# Fitting a nanobody to a winged helix domain

## The starting design

The target is a winged helix DNA-binding domain-containing protein, and the binder is a nanobody (VHH).

Target sequence: MPDPGLDPVIHTEARLRVVSALSALGRGDRISFPRLQQLLDMTAGNLSTHLRRLEEADYVTITKTHEGRTPATYVELSDTGRAALDRYTRALRALLGGQL

Starting nanobody: QVQLQESGGGLVQAGGSLRLSCAASGSISNILDMGWYRQAPGKQRELLASIFVSGLKYYADSVKDRFTISRDNAKNTVYLQINSLKPEDTAVYYCNSLTFLGGLSFALYWGQGTQVTVSS

Here is the predicted structure of the unmutated complex.
């Protein structure tokens, strides 16, 4: 049985790093894909793969737009994703510190 | 390794307030959140509040009307403002950090605690 407190979408090193970085932005703030790639030191393919998994869970919002003729991709943590990270962190605390 | 130092405890009359501080040092860049617990004699340690790296806050239902957690990033310090204190709030108050160690490894680091005693 999967552990209901450790969300498998978040519980990978790569996606935890993505969600944590996005959560450090203010609510309503977003970051461009190249800037997020640079911040996390990930290849574009690696980051793109993990963002798709997070988007499928509704944890991130990916906005594709144009700045003039130049395509641009922006990423932000959704309200659902913020709640999921909160649940994940509380579950992690319970597993690590629930026995005193 | 993360070291945590609490301060601000003491003896206070019922209805009073205290501001607890927790200064973090060492390997602080990987802290995911910091929290406050308390433990009264003969009771289990209970989580009161935590603040995530994003600034998102959690409060236990028992204290959410009276306690406020906050963070000063420049000082790597987290505060717990505890208002309208009651004798039942008498306990040792502990700060801790949830820290990501890499490779899906995590640790909780604890301070030594600060005593809060509320007299009637």
């Amino acid at each position: 049985m999967p552990d209901p407190g450790l969300d498998p979408v978040i519980h990978t090193e790569a996606r935890l790093r993505v969600v944590s970085a996005l959560s450090a932005l203010g609510r309503g703030d977003r970051i461009s894909f190249p800037r997020l790639q640079q911040l996390l030191d990930m290849t574009a393919g690696n980051l793109s793969t993990h963002l798709r998994r997070l988007e499928e869970a509704d944890y991130v919002t990916i906005t594709k737009t144009h700045e003039g003729r130049t395509p641009a991709t922006y990423v932000e943590l959704s309200d659902t994703g913020r709640a999921a990270l909160d649940r994940y962190t509380r579950a992690l605390r319970a597993l690590l510190g629930g026995q005193l | 390794q993360v070291q945590l130092q609490e301060s601000g405890g003491g003896l206070v009359q019922a209805g009073g307030s205290l501001r607890l501080s927790c200064a973090a040092s060492g390997s602080i860049s990987n802290i995911l959140d910091m929290g406050w617990y308390r433990q009264a004699p003969g009771k289990q340690r209970e989580l009161l509040a935590s603040i995530f790296v994003s600034g998102l806050k959690y409060y236990a239902d028992s204290v959410k009307d009276r306690f406020t957690i906050s963070r000063d990033n420049a000082k790597n310090t987290v505060y717990l403002q505890i208002n309208s204190l009651k004798p039942e709030d008498t306990a040792v108050y502990y700060c801790n950090s949830l820290t990501f160690l890499g490779g899906l490894s995590f640790a909780l680091y604890w301070g030594q605690g600060t005593q809060v005693t509320v007299s009637s």

Numbering runs sequentially along each chain, without an antibody numbering scheme. All structures are computed, and every outcome reflects a predicted interface score that no experiment has confirmed.

The nanobody sits on a mostly helical surface. Its CDR3 loop covers target H11, T12, E13, L16, L92 and L96, while CDR2 meets target S23, T89 and R90. Binder D33, Y37, N96 and L98 gather around target R93, and framework R45 rests against target L100.

Each round alters the current lead, the best design so far, and is judged against it.

## Round 1: F106->L

What happens when CDR3 takes F106->L?

Prediction: The variant is far inferior by the score. F106 lies against target L16 and L92, and with leucine the complex cannot be modelled reliably. Both side chains are hydrophobic, so this patch probably needs the ring's broader surface. The lead stays.

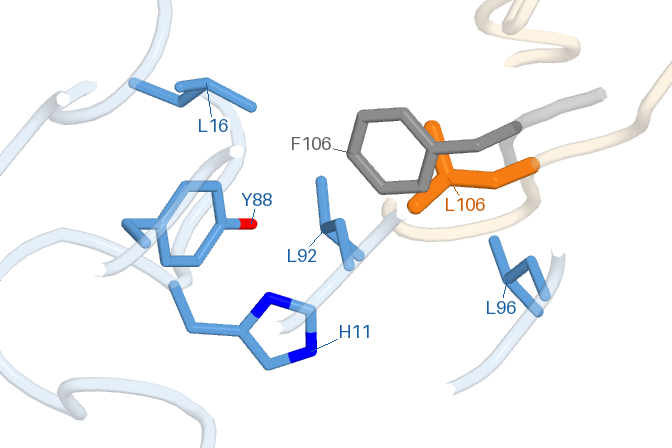
F106->L near target L16, L92 and L96, with the old side chain gray, the new one orange and target residues blue. In every panel, a dashed line is a polar contact in that particular model; the text counts only contacts that most of the models share.

## Round 2: D33->Q and G35->W

How does CDR1 fare with D33->Q and G35->W?

Prediction: It is predicted to bind far more weakly, and the pair is dropped. D33 forms a salt bridge with target R93, which G35 only grazes. Glutamine removes the charge and tryptophan adds bulk, so either could explain the variant's uncertain placement.

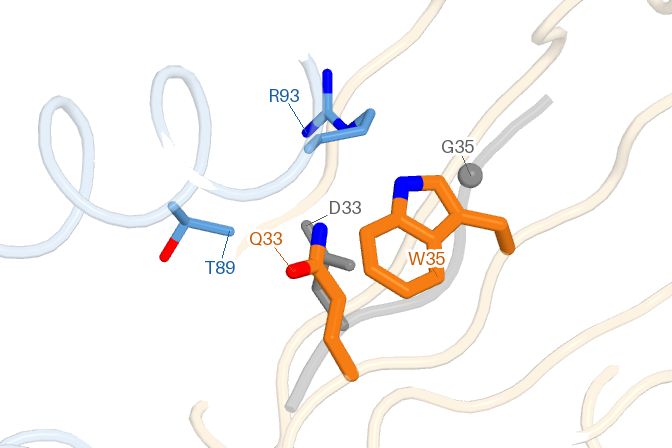
D33->Q and G35->W beside target T89 and R93.

## Round 3: F100->L

What does F100->L do in CDR3?

Prediction: The score is about level. The ring touches target E13 and L16, whereas leucine keeps no consistent contact, suggesting that those contacts add little in this design. The lead retains F100.

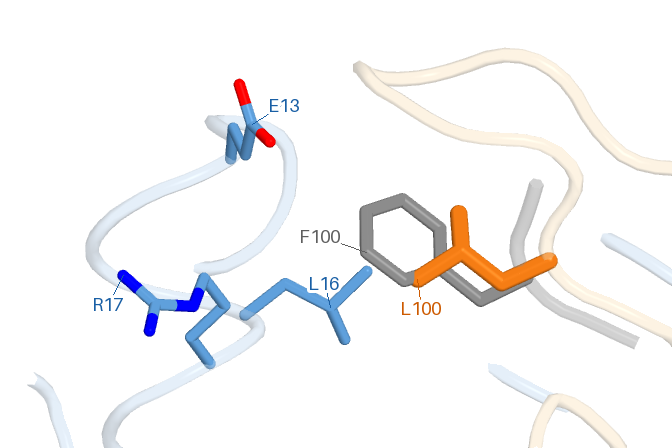
F100->L with target E13, L16 and R17.

## Round 4: L98->R and G102->W

What follows from L98->R and G102->W in CDR3?

Prediction: Much weaker binding is predicted, so neither is kept. L98 nestles against target L92 and R93, and G102 brushes target E13; the variant has no dependable placement. Arginine may repel R93, but the bulky tryptophan could also be responsible.

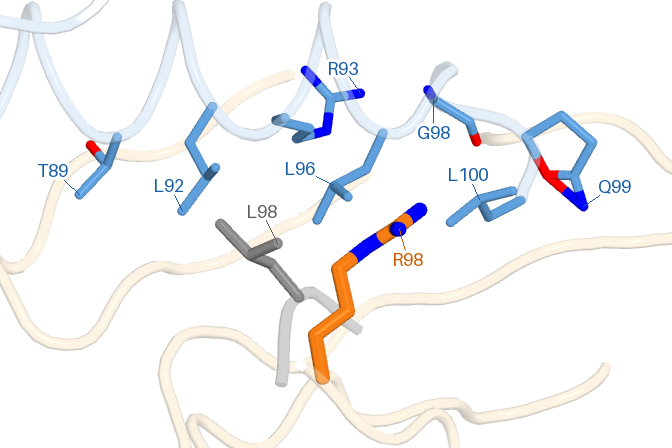
L98->R near target T89, L92, R93 and L96.

## Round 5: D33->A

How does D33->A alone affect the design?

Prediction: It is inferior by the score, and D33 stays. Alanine cannot form the salt bridge to target R93, and the binding position becomes uncertain. Because nothing else changes and no bulk is added, the aspartate itself appears to matter.

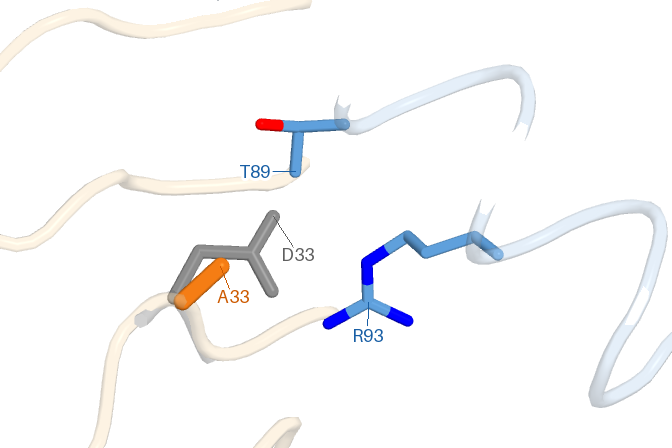
D33->A, overlaid on the earlier pose, near target T89 and R93.

## Round 6: D33->R and L56->R

What comes of D33->R in CDR1 with L56->R in CDR2?

Prediction: This design is predicted to bind far more weakly and is set aside. D33 pairs with target R93, while L56 skims target R27, R82 and D86. No reliable arrangement emerges, perhaps because both substitutions bring positive charge toward target arginines.

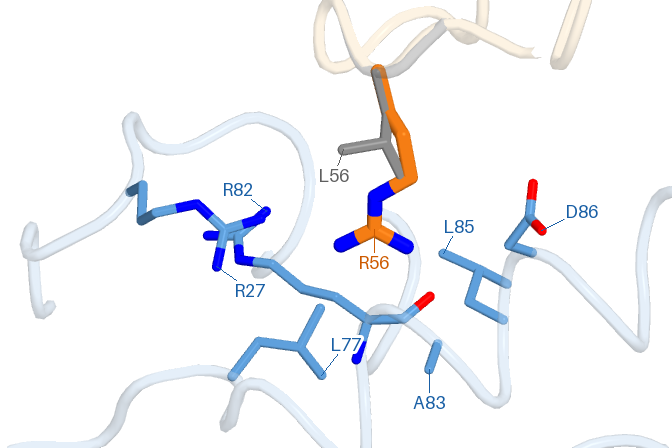
L56->R, overlaid on the earlier pose, near target R27, R82 and D86.

## Round 7: D33->K and G35->Q

How do D33->K and G35->Q compare with the current lead?

Prediction: By the score they are far inferior, and the lead holds. Lysine replaces the attraction to target R93 with likely repulsion, and glutamine may crowd the spot where G35 just reaches that arginine. The modelled complex is too uncertain to separate these effects.

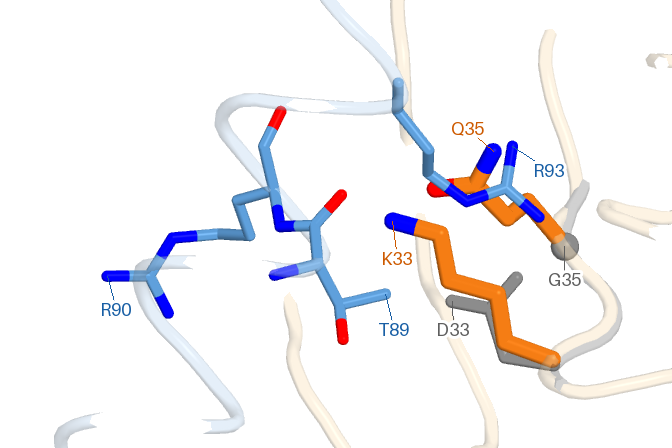
D33->K and G35->Q, overlaid on the earlier pose, by target T89, R90 and R93.

## Round 8: L104->N and L108->D

What if CDR3 carries L104->N and L108->D?

Prediction: It is predicted to bind much more weakly, and both leucines remain. L104 covers target H11, T12 and E13, and L108 meets target L96. The variant lacks a trustworthy placement; polar replacements probably lose hydrophobic packing, though either could be the main cause.

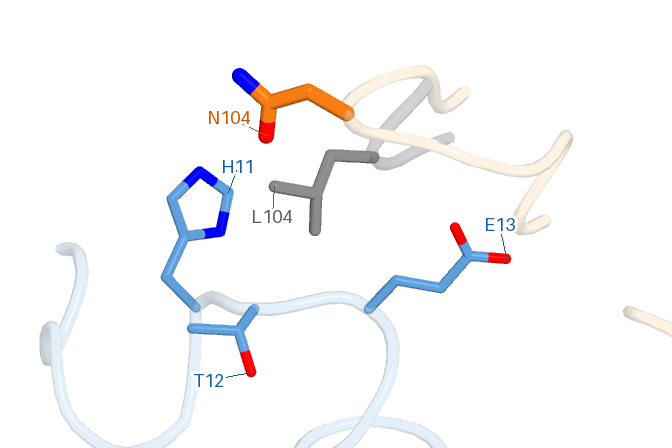
L104->N, overlaid on the earlier pose, beside target H11, T12 and E13.

## Round 9: G35->I and L98->K

What results from G35->I in CDR1 and L98->K in CDR3?

Prediction: The pair is far inferior by the score and is discarded. G35 lies at the edge of target R93, and L98 contacts target L92 and R93. Added bulk at 35 or a charge at 98 could explain why the nanobody finds no clear position.

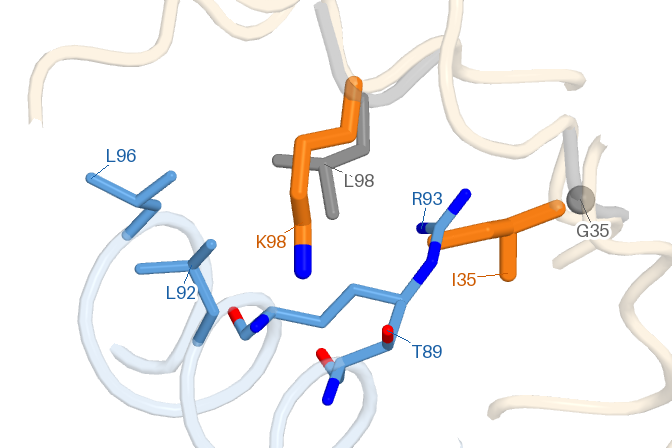
G35->I and L98->K, overlaid on the earlier pose, near target L92, R93 and L96.

## Round 10: F52->I

How does CDR2 respond to F52->I?

Prediction: The variant is predicted to bind more tightly and becomes the current lead. F52 presses on target T89, whereas isoleucine only brushes target D86 and T89. Meanwhile, binder L56 gains packing against D86 and binder L98 against T89, so the smaller side chain may let its neighbours settle closer.

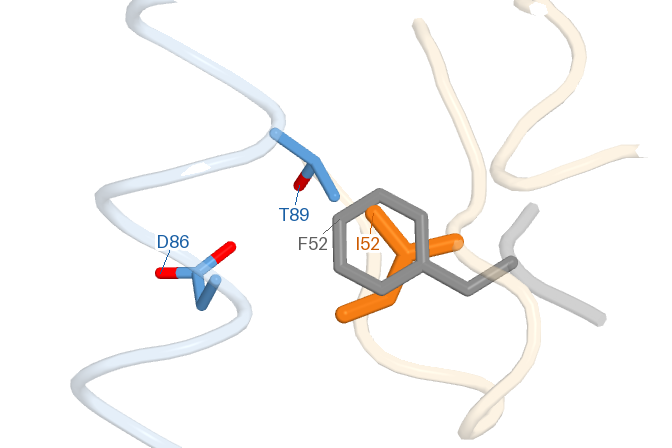
F52->I beside target D86 and T89.

## Round 11: L98->D

What is the effect of L98->D in CDR3?

Prediction: It is far inferior by the score, so L98 stays. Leucine now contacts target T89, L92 and R93, while aspartate leaves the docking uncertain. Although an acid might seem suited to R93, this position appears to need a nonpolar surface against L92.

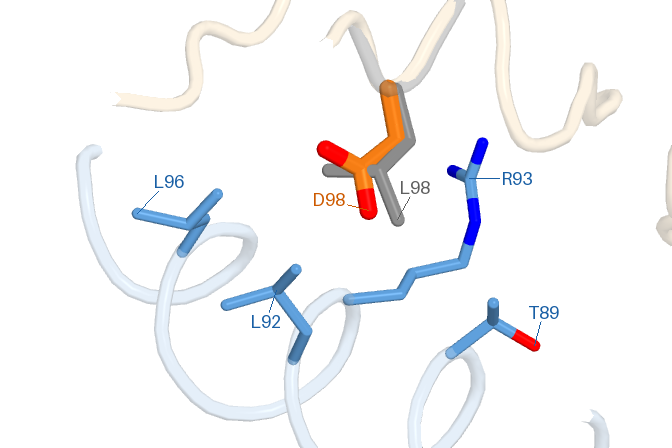
L98->D, overlaid on the earlier pose, among target T89, L92, R93 and L96.

## Round 12: Y58->R and G102->P

Where do Y58->R in CDR2 and G102->P in CDR3 leave the design?

Prediction: It is superior by the score, and both enter the lead. R58 keeps tyrosine's packing against target R90 and adds a salt bridge to target D86, despite lying near R90's like charge. P102, like glycine, only grazes target E13, while binder F100 trades E13 for target R17 and S20. The new bridge, a stiffer loop or both may help.

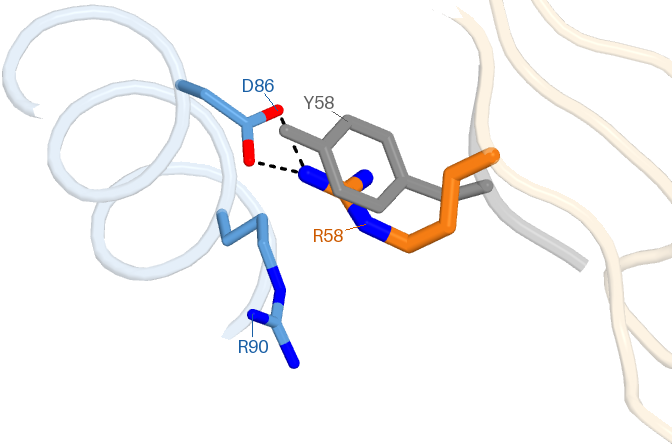
Y58->R with target D86 and R90.

## Round 13: L98->Y

How does L98->Y fare in CDR3?

Prediction: Far weaker binding is predicted, and the lead is unchanged. Leucine contacts target L92 and R93; tyrosine keeps R93 but exchanges L92 for target L96. Binder F100 also loses target S20. Together with the charged variants, this suggests that position 98 needs leucine's size as well as its hydrophobicity.

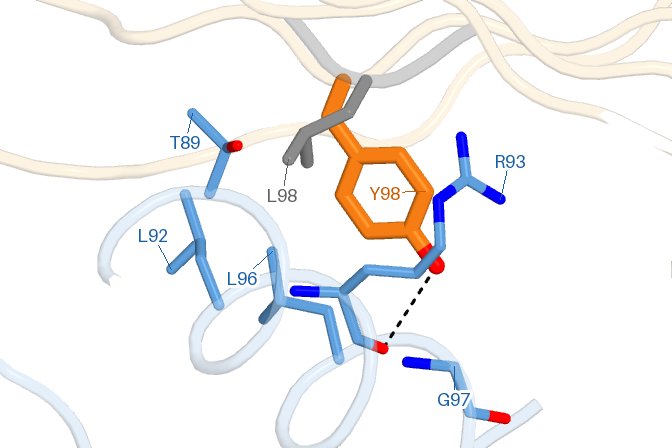
L98->Y near target L92, R93 and L96.

## Round 14: L56->A and R58->D

What happens when CDR2 takes L56->A and R58->D?

Prediction: The pair is far superior by the score and is carried forward. Binder position 58 gives up its bridge to target D86, forms one with target R90 and touches target L100. A56 loses leucine's packing against D86, only skimming D86 and R90.

In the framework, Y37 gains a hydrogen bond to the backbone of target G97, and L47 meets target R93 and L100. Turning repulsion from R90 into attraction plausibly helps, but alanine's share is unknown.

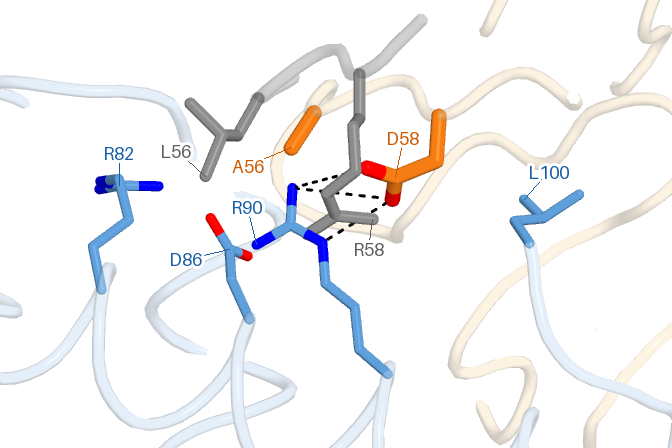
L56->A and R58->D with target R82, D86, R90 and L100.

## Round 15: L32->V and D58->H

What do L32->V in CDR1 and D58->H in CDR2 bring?

Prediction: The variant is predicted to bind far more weakly, so the lead stands. L32 lightly touches target L16, S20, T89 and L92, while D58 pairs with target R90 and contacts target L100. No convincing placement remains. Histidine lacks the negative charge for that bridge, but the shorter valine may also contribute.

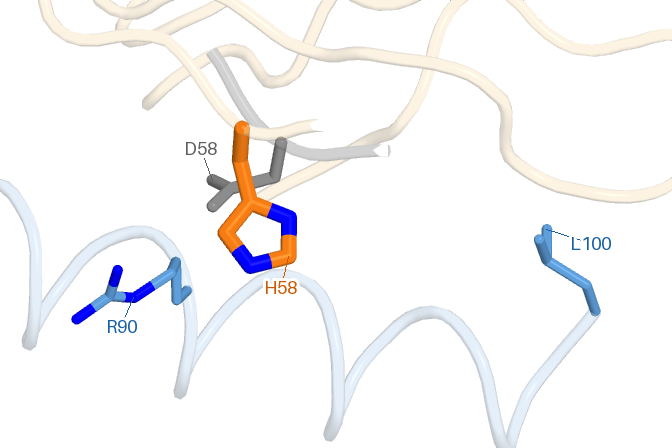
D58->H, overlaid on the earlier pose, near target R90 and L100.

## Round 16: N96->W and L108->F

How do N96->W and L108->F in CDR3 compare?

Prediction: Tighter binding is predicted, and both join the lead. Binder position 96 exchanges a hydrogen bond to target R93 for packing against target L100. F108 extends leucine's contact with target L96 to G97, Q99 and L100.

Binder R45 gains packing and a hydrogen bond to the backbone of target L100, and binder L32 settles against target L16. Binder Y37 loses its hydrogen bonds to target R93 and G97, and binder L47 leaves R93. Wider aromatic coverage of the target's C-terminal end may outweigh these losses, though neither substitution is tested alone.

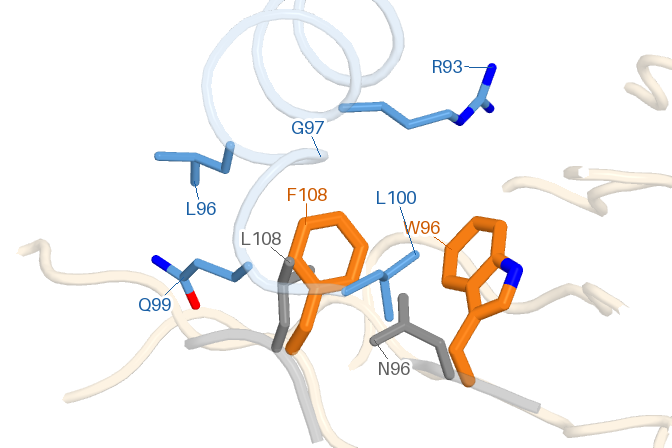
N96->W and L108->F near target R93, L96, G97, Q99 and L100.

## The resulting design

The best design overall carries F52->I, L56->A, Y58->D, N96->W, G102->P and L108->F. It is far superior to the start by the score, and its interface is predicted with confidence.

Final nanobody: QVQLQESGGGLVQAGGSLRLSCAASGSISNILDMGWYRQAPGKQRELLASIIVSGAKDYADSVKDRFTISRDNAKNTVYLQINSLKPEDTAVYYCWSLTFLPGLSFAFYWGQGTQVTVSS

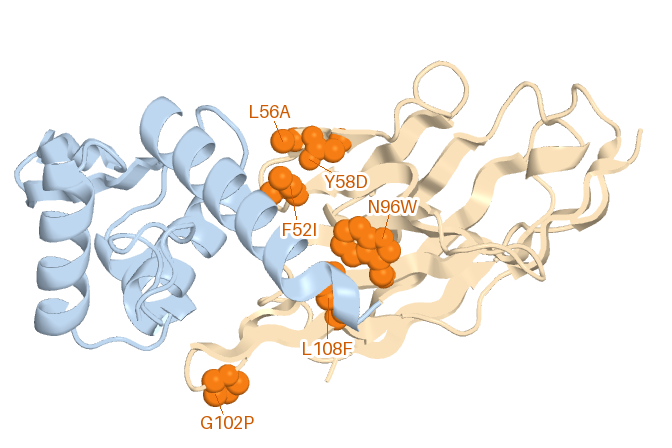
The whole final complex, with the target pale blue, the binder pale orange and side chains that differ from the start as orange spheres.

## What this target wants from a binder

The predictions favor acidic side chains facing target R90 and R93. In the final model, binder D33 bridges to R93, and binder D58 to both. D33 has direct support from a single substitution, whereas position 58 changes only alongside others.

They also favor well-fitted hydrophobic groups on target L16, L92 and L96, particularly leucine at binder 98 and phenylalanine at 106. Binder L104 covers target H11 and T12, while aromatic W96 and F108 are favored as a pair around target L100. At binder 52, isoleucine is preferred to phenylalanine beside target D86 and T89. Binder 100 tolerates leucine, at least in the starting design.

The predictions disfavor removing the charge at binder 33, placing a charge or tyrosine at 98, shrinking 106 to leucine, and making 104 and 108 polar together. Enlarging binder G35 also accompanies large losses, but always with another substitution, so its own effect remains unresolved.